# Fitting a minibinder to a methyltransferase helix

How can a binder grip a helix whose greasy side chains and small alanines are mixed with charged ones? It has to cover the nonpolar surface closely while accommodating glutamate and arginine. That is the problem posed by this site on a Terrabacteria protein containing a methylated-DNA-[protein]-cysteine S-methyltransferase DNA binding domain.

Target sequence: MTPEEYVEEVLALVERIPSGRVMSYGAIADYLADRSGRSSARLVGSIMAKYGGPVPWHRVVNNAGRVVPGHELEAMARLIAEATPMRNGRVDMRHAAWSPDLAG

Starting binder, 86 residues: SIEVEEETLTGDGMAVVIADDVVVFVRRDNGNIRIYRVRRGDLELIIKILREFIELTKDPEFKEKLERRLREFEEEEREREREEEQ

A model of the two together, with the target as the first chain:
């Protein structure tokens, strides 16, 4: 998989995350690892920072449920508008985490 | 999946998301985050909170955006009142 193809696959996956659900950077990396040969949450974060504007970037959070740095209020407002499960100022990952494998 | 977002306004430590069924207001308040989640049809409460945000902001460009949206909600409230009187 070329670097350009990997970027496209990350963005396409993020586009699939349903309203009210989220994925962590690590979960995105792990989902693509079979085809890409690598799993790097940092690389996914870098891709989202550079290329994520056109996709539902607010639905990508860290593994503790913290929203993207630098855009916290906007991300939280959008997640709350989508009725995303929240706990203690973070996304409640136990209830909000989405897996494309289980969805089909 | 239903797309819910109509408009998002951000600036000056504040965010407002206007969607089909809800308006969410978020602001920073001395290190804390205040959240108001309001049903889209509760125009009186939306207008009240929007006026509060307008009074709090010191960013004139962001203030103008909030004021434009306030006028739209106020017109929507007047339209609802006219329909109810018929």

The binder lays four strands against the target's helical L73, E74, A77, R78, I80 and A81. Every structure here, and every verdict on whether binding rises, falls or holds, comes from computation rather than measurement. All mutations are in the binder.

## 1. A15M/V22I

Is A15M/V22I predicted to improve on the starting design?

Prediction: No, it is a large step backward. A15, on strand 2, lies against the target's L73, and V22, on strand 3, against its A81. With both enlarged, the binder cannot be placed reliably, perhaps because one or both lack room.

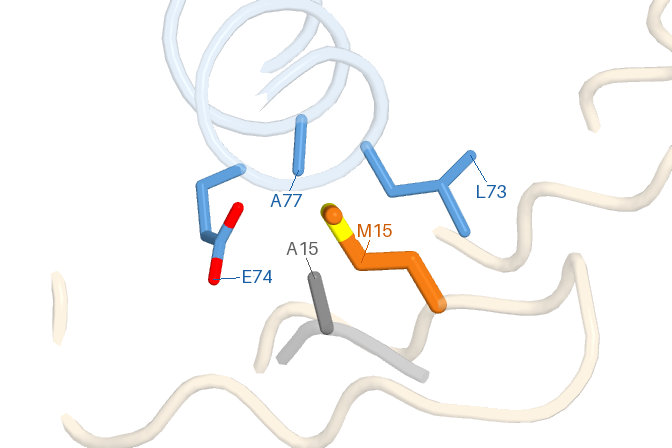
A15M near the target's L73, E74 and A77, with the old side chain gray, the new one orange and target residues blue. Each close-up shows one of several predicted models, with close polar atoms joined by dashes; the discussion ignores those that don't recur across predictions.

## 2. V17I/R37W

Would V17I/R37W likely compromise the binder's hold?

Prediction: Yes, severely. V17, on strand 2, nestles among the target's A77, R78 and A81, while R37, on strand 4, rests on its I80. Isoleucine adds a carbon and tryptophan a rigid double ring. No dependable complex emerges, and either could be responsible.

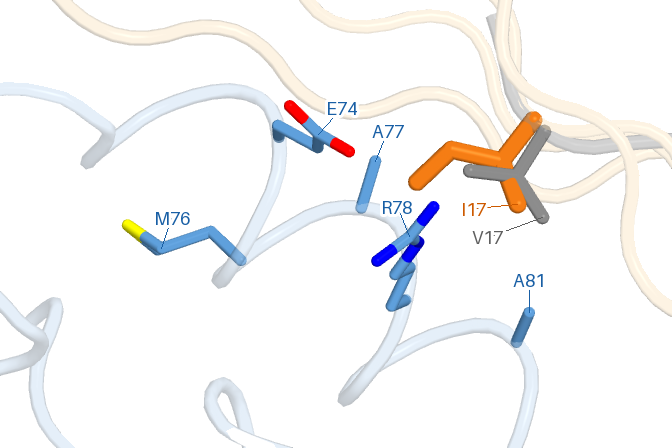
V17I, overlaid on the earlier design's pose, near the target's A77, R78 and A81.

## 3. E5D/R37L

Is E5D/R37L expected to enhance or reduce affinity?

Prediction: It should reduce it greatly. The loop residue E5 forms a salt bridge with the target's R78, whereas the shorter aspartate finds no lasting partner. L37 still meets the target's I80, but the binder's V17 loses touch with A81. The two mutations' effects cannot be separated.

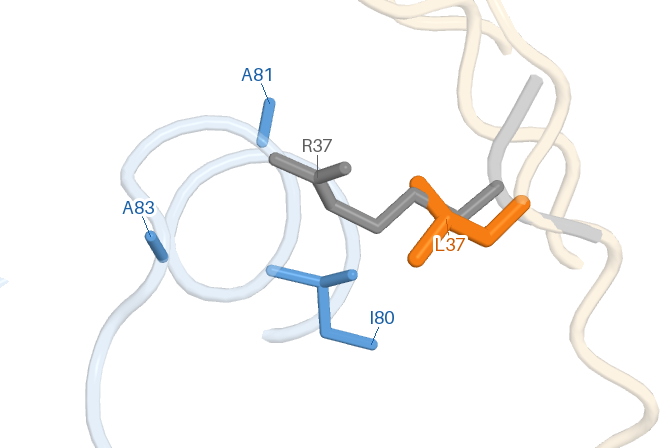
R37L beside the target's I80, A81 and A83.

## 4. E5R/R28P

Briefly, what does E5R/R28P do to binding?

Prediction: It impairs it badly, leaving the binder's position uncertain. E5R puts a positive charge where glutamate paired with the target's R78. R28P replaces a side chain lying along the target's L73, and proline, which lacks a backbone amide hydrogen, may disrupt strand 3.

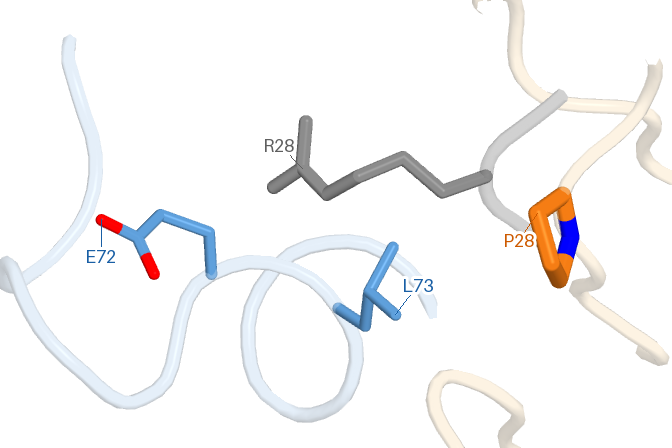
R28P near the target's E72 and L73.

## 5. V17W/R28Q

Is it true that V17W/R28Q would leave binding unaffected?

Prediction: No, binding would drop steeply, and no trustworthy arrangement is found. Tryptophan is probably too big for valine's place over the target's A77 and A81. Glutamine also removes the charge and some of the reach of R28 beside the target's L73.

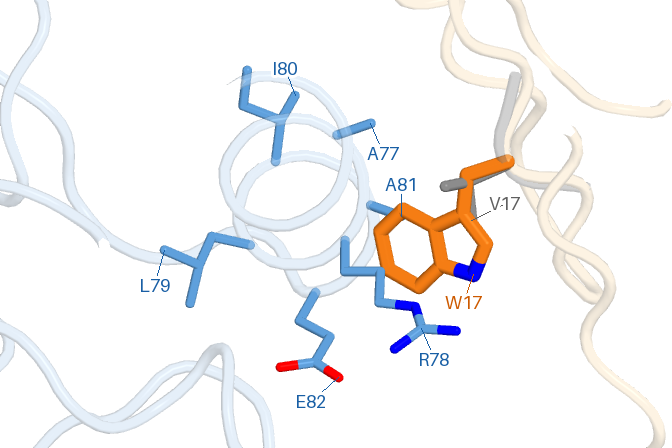
V17W, overlaid on the earlier design's pose, near the target's A77, R78 and A81.

## 6. T10Y/A15W

Is T10Y/A15W predicted to beat the best design so far, still the starting one?

Prediction: No, it falls far behind. T10, on strand 1, touches the target's E74, and A15 its neighbor L73. Aromatic rings at both positions plausibly crowd this end of the helix, though the model is too uncertain to show how.

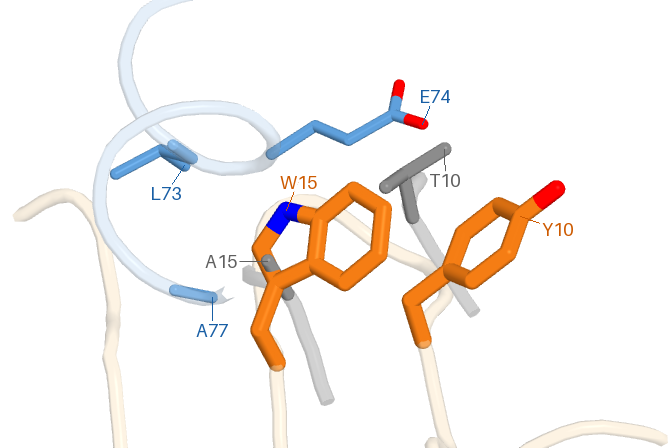
T10Y and A15W near the target's L73, E74 and A77.

## 7. I33S/R37Y

Would I33S/R37Y be likely to loosen the binder's grip?

Prediction: Yes, greatly, with no convincing fit remaining. These strand 4 residues cover the target's L73 and I80, respectively. Serine is small and polar, a poor substitute for isoleucine against leucine, and tyrosine trades arginine's flexible chain for a stiff ring. Either may contribute.

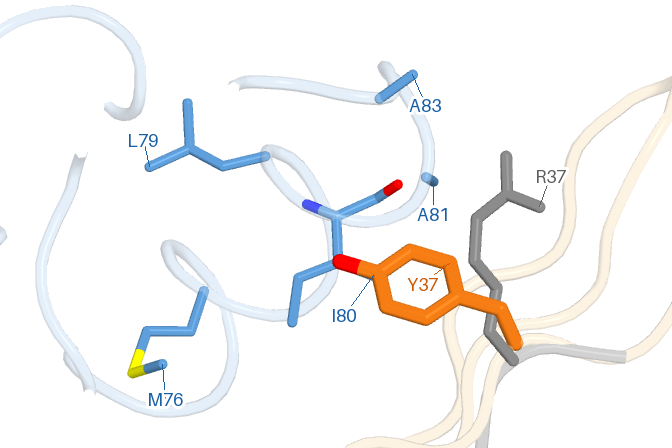
R37Y, overlaid on the earlier design's pose, near the target's M76, I80 and A83.

## 8. T8V/R28E

Should T8V/R28E raise or lower affinity?

Prediction: It should lower it. On strand 1, valine keeps threonine's contact with the target's E74 but cannot make its hydrogen bond to R78. E28 only grazes the target's L73, where arginine lay against it. Elsewhere, the binder's E5 loses its salt bridge to R78, and its E6 approaches the target's like-charged E82.

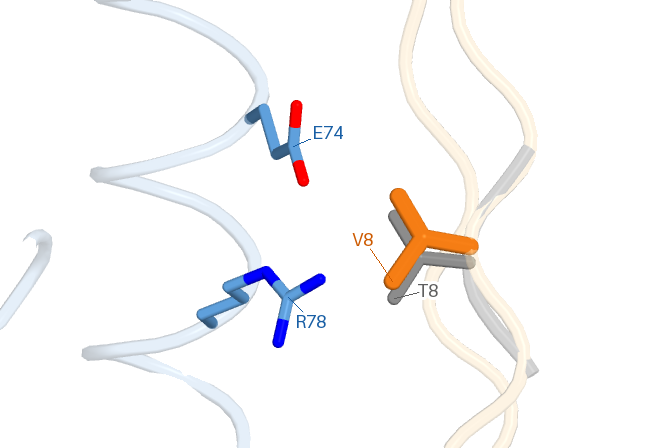
T8V beside the target's E74 and R78.

## 9. E5G/V26P

In short, how does E5G/V26P affect binding?

Prediction: It weakens it drastically. Glycine removes the side chain that pairs with the target's R78. Proline replaces a valine covering the target's L73 and A77, and may distort strand 3 in the middle of the interface. The binder has no well-defined placement.

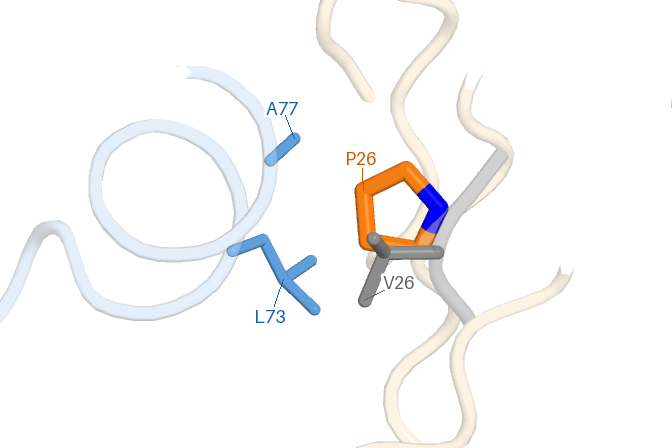
V26P near the target's L73 and A77.

## 10. G13F/V17T

Would binding stay the same with G13F/V17T?

Prediction: No, it would fall sharply, and the docking becomes unreliable. The loop residue G13 just brushes the target's L73, and phenylalanine may strain a turn that suits glycine. Threonine keeps the shape of V17 but brings a hydroxyl to the target's nonpolar A77 and A81.

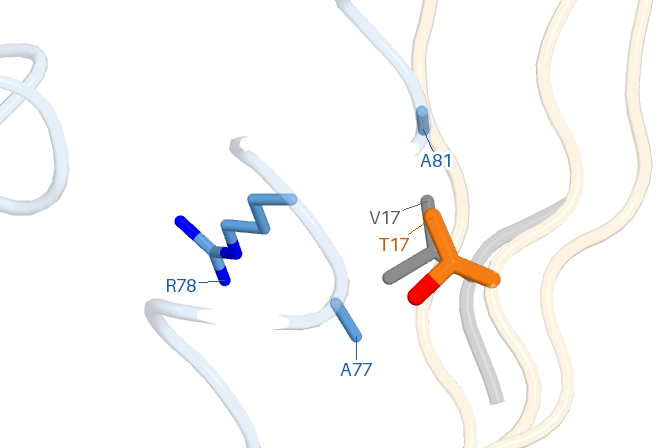
V17T near the target's A77, R78 and A81.

## 11. V24L/R28L

Is V24L/R28L predicted to be an improvement on the best design so far?

Prediction: No, it is a major setback, with no credible bound arrangement. V24, on strand 3, fits against the target's A77, I80 and A81, where a longer leucine may not. R28L keeps nonpolar character for the target's L73 but gives up a charge near its acidic E72.

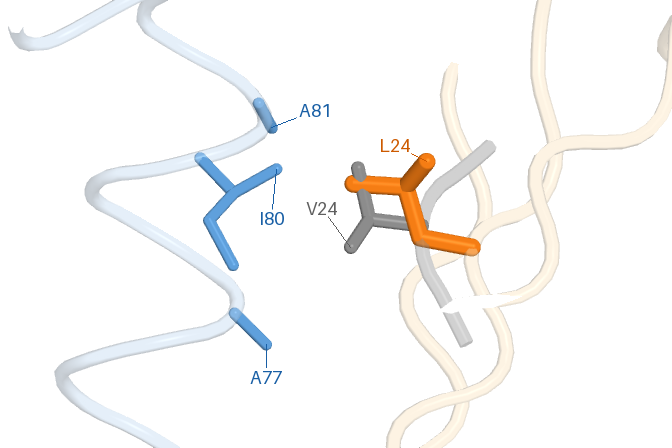
V24L near the target's A77, I80 and A81.

## 12. E5N/D12P

Would E5N/D12P likely compromise the hold on the target?

Prediction: Unlikely; the hold would probably tighten. N5 gives up the salt bridge to the target's R78, and neither D12 nor P12 touches the target consistently. The binder's E6 moves near the target's like-charged E82. These changes do not explain the gain, though proline might stiffen its loop. This becomes the best design so far, and both mutations carry forward.

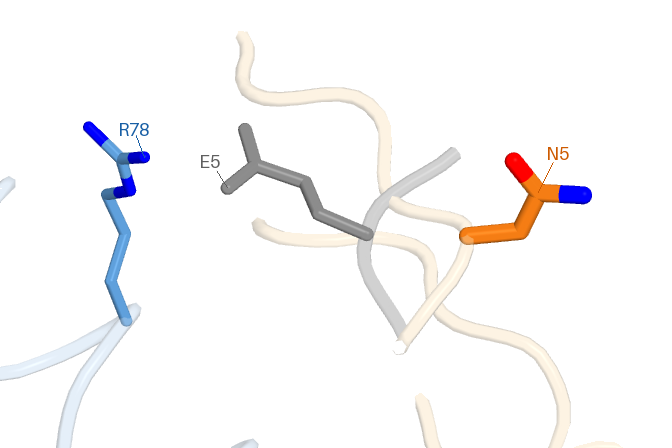
E5N near the target's R78.

## 13. A15I/I35V

Is A15I/I35V expected to strengthen or weaken affinity?

Prediction: It is expected to weaken it greatly, and the complex is no longer modelled with confidence. Isoleucine adds branched bulk where alanine meets the target's L73. On strand 4, valine shortens a side chain covering the target's I80. Crowding, a gap, or both could be responsible.

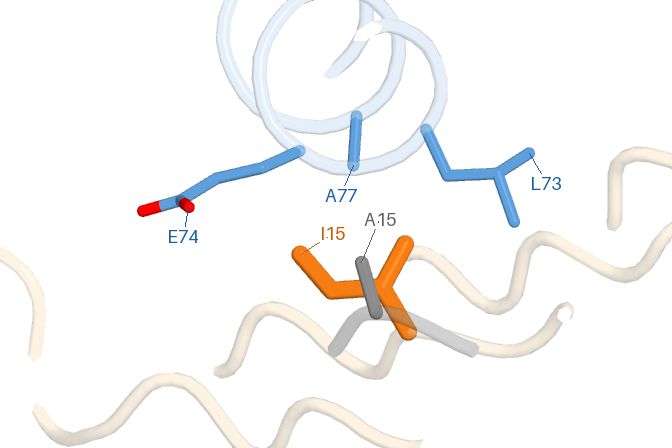
A15I near the target's L73, E74 and A77.

## 14. T8R/R27L

Briefly, what happens to binding with T8R/R27L?

Prediction: It suffers. Where T8 simply touched the target's E74, R8 forms a salt bridge with it, but also presses against the positive R78. The binder's T10 loses E74, and on strand 3, L27 loses arginine's faint contact with the target's L73. These costs apparently outweigh the new charge pair.

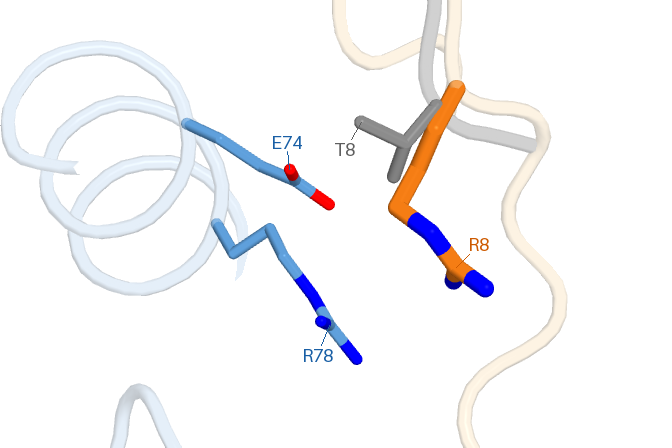
T8R beside the target's E74 and R78.

## 15. T10Q/K63R

Is it true that T10Q/K63R would make no difference to binding?

Prediction: No, binding would drop a long way. Glutamine touches the target's E74 just as threonine did, and position 63, in the binder's second helix, has no persistent target contact before or after. The contacts leave this loss unexplained.

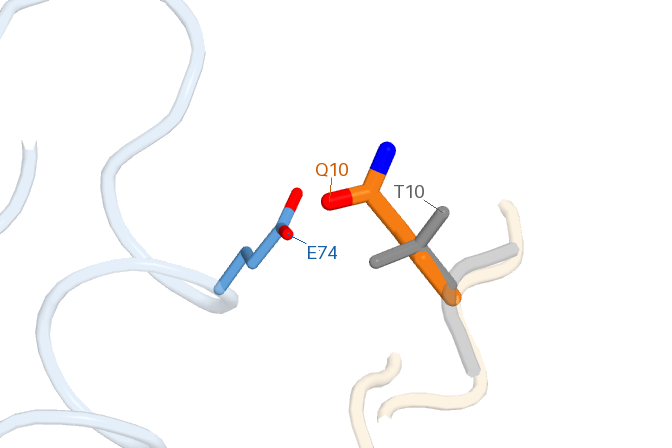
T10Q beside the target's E74.

## 16. E6T/T10Q

Is E6T/T10Q predicted to outdo the best design so far?

Prediction: No, it is a step backward. In that design, the loop residue E6 forms a salt bridge with the target's R78, despite sitting near its E82. Threonine engages neither, while Q10 again keeps contact with the target's E74. The lost bridge may matter, but so may the glutamine.

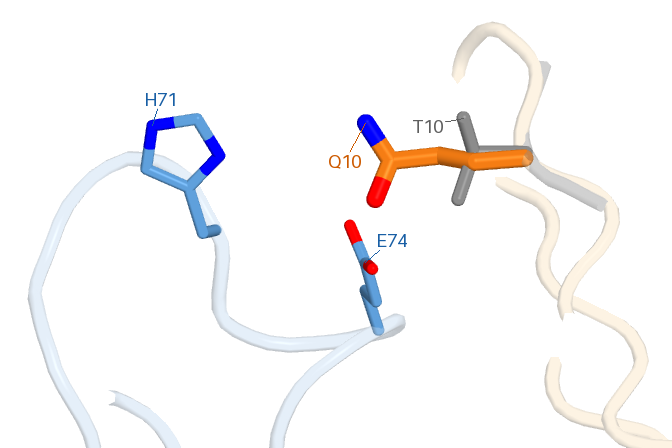
T10Q near the target's H71 and E74.

## 17. T10Q/A15I

Would T10Q/A15I likely weaken the binder's hold?

Prediction: Yes, severely. Both mutations enlarge small residues, T10 facing the target's E74 and A15 its L73, and the binder's location becomes doubtful. The other T10Q designs stay docked, whereas no design enlarging A15 does, which suggests that space at position 15 is tight.

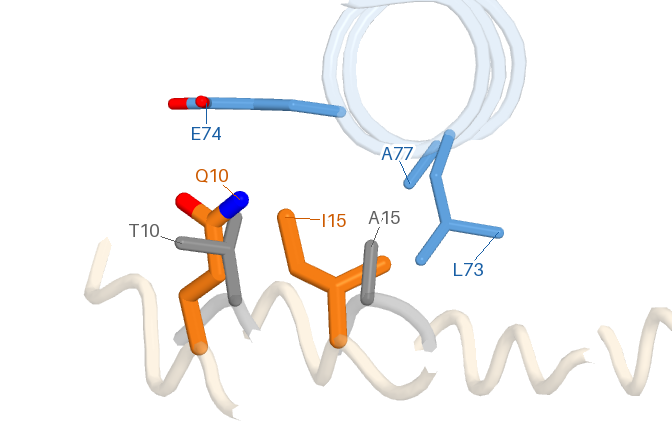
T10Q and A15I near the target's L73, E74 and A77.

## 18. T8V/V26A

Is T8V/V26A expected to be affinity-enhancing or affinity-reducing?

Prediction: It is expected to be enhancing. V8 keeps threonine's contact with the target's E74 and also leans on R78. A26 retains the target's L73 but lets go of A77, and the binder's E6 now rests against the target's E82. A smaller residue at 26 may let the sheet settle closer. Neither mutation can take sole credit, and T8V fared worse alongside R28E in design 8. Both are kept.

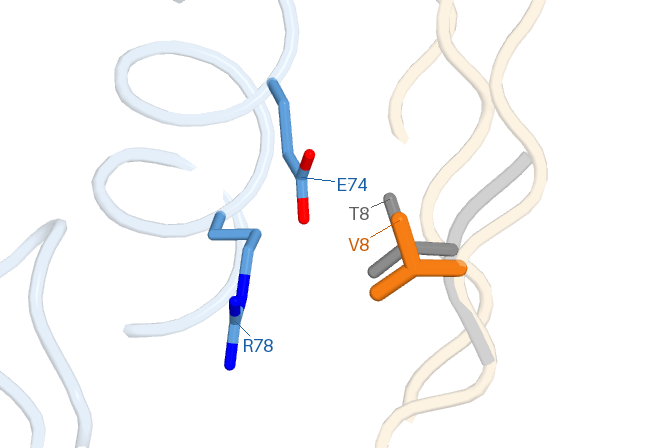
T8V beside the target's E74 and R78.

## What does this target want from a binder?

The best design overall is E5N/T8V/D12P/V26A, with a confidently modelled interface and predicted binding far better than the start.

Final sequence: SIEVNEEVLTGPGMAVVIADDVVVFARRDNGNIRIYRVRRGDLELIIKILREFIELTKDPEFKEKLERRLREFEEEEREREREEEQ

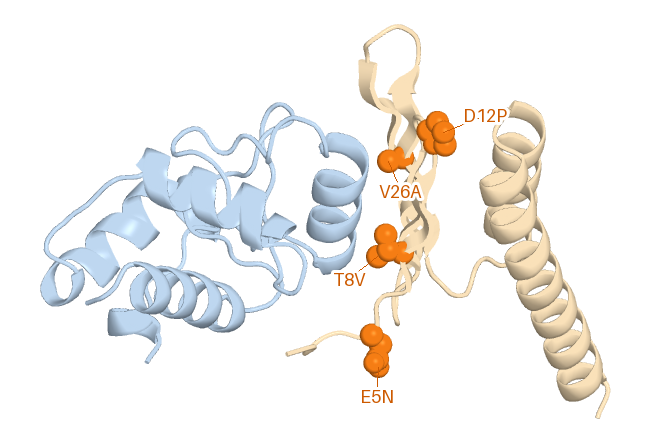
The final complex, with the target pale blue, the binder pale orange and side chains that differ from the start as orange spheres.

The predictions favor a sheet of compact, nonpolar side chains. The binder's V17, V22 and V24 cover the target's A77 and A81, with V24 also reaching I80. Its A15, A26 and I33 meet L73, while I35 and the long chain of R37 lie against I80.

At the charged margins, they favor the small, branched V8 and T10 against the target's E74, with V8 also touching R78. Salt bridges join the binder's E6 to the target's R78, and its R28 to E72. The starting bridge from E5 appears dispensable.

They disfavor extra bulk at binder positions 15, 17 and 24, proline within strand 3, glutamine at 10, and replacing R28 or R37. Because every design combines two mutations, these preferences are inferences about each position rather than isolated effects.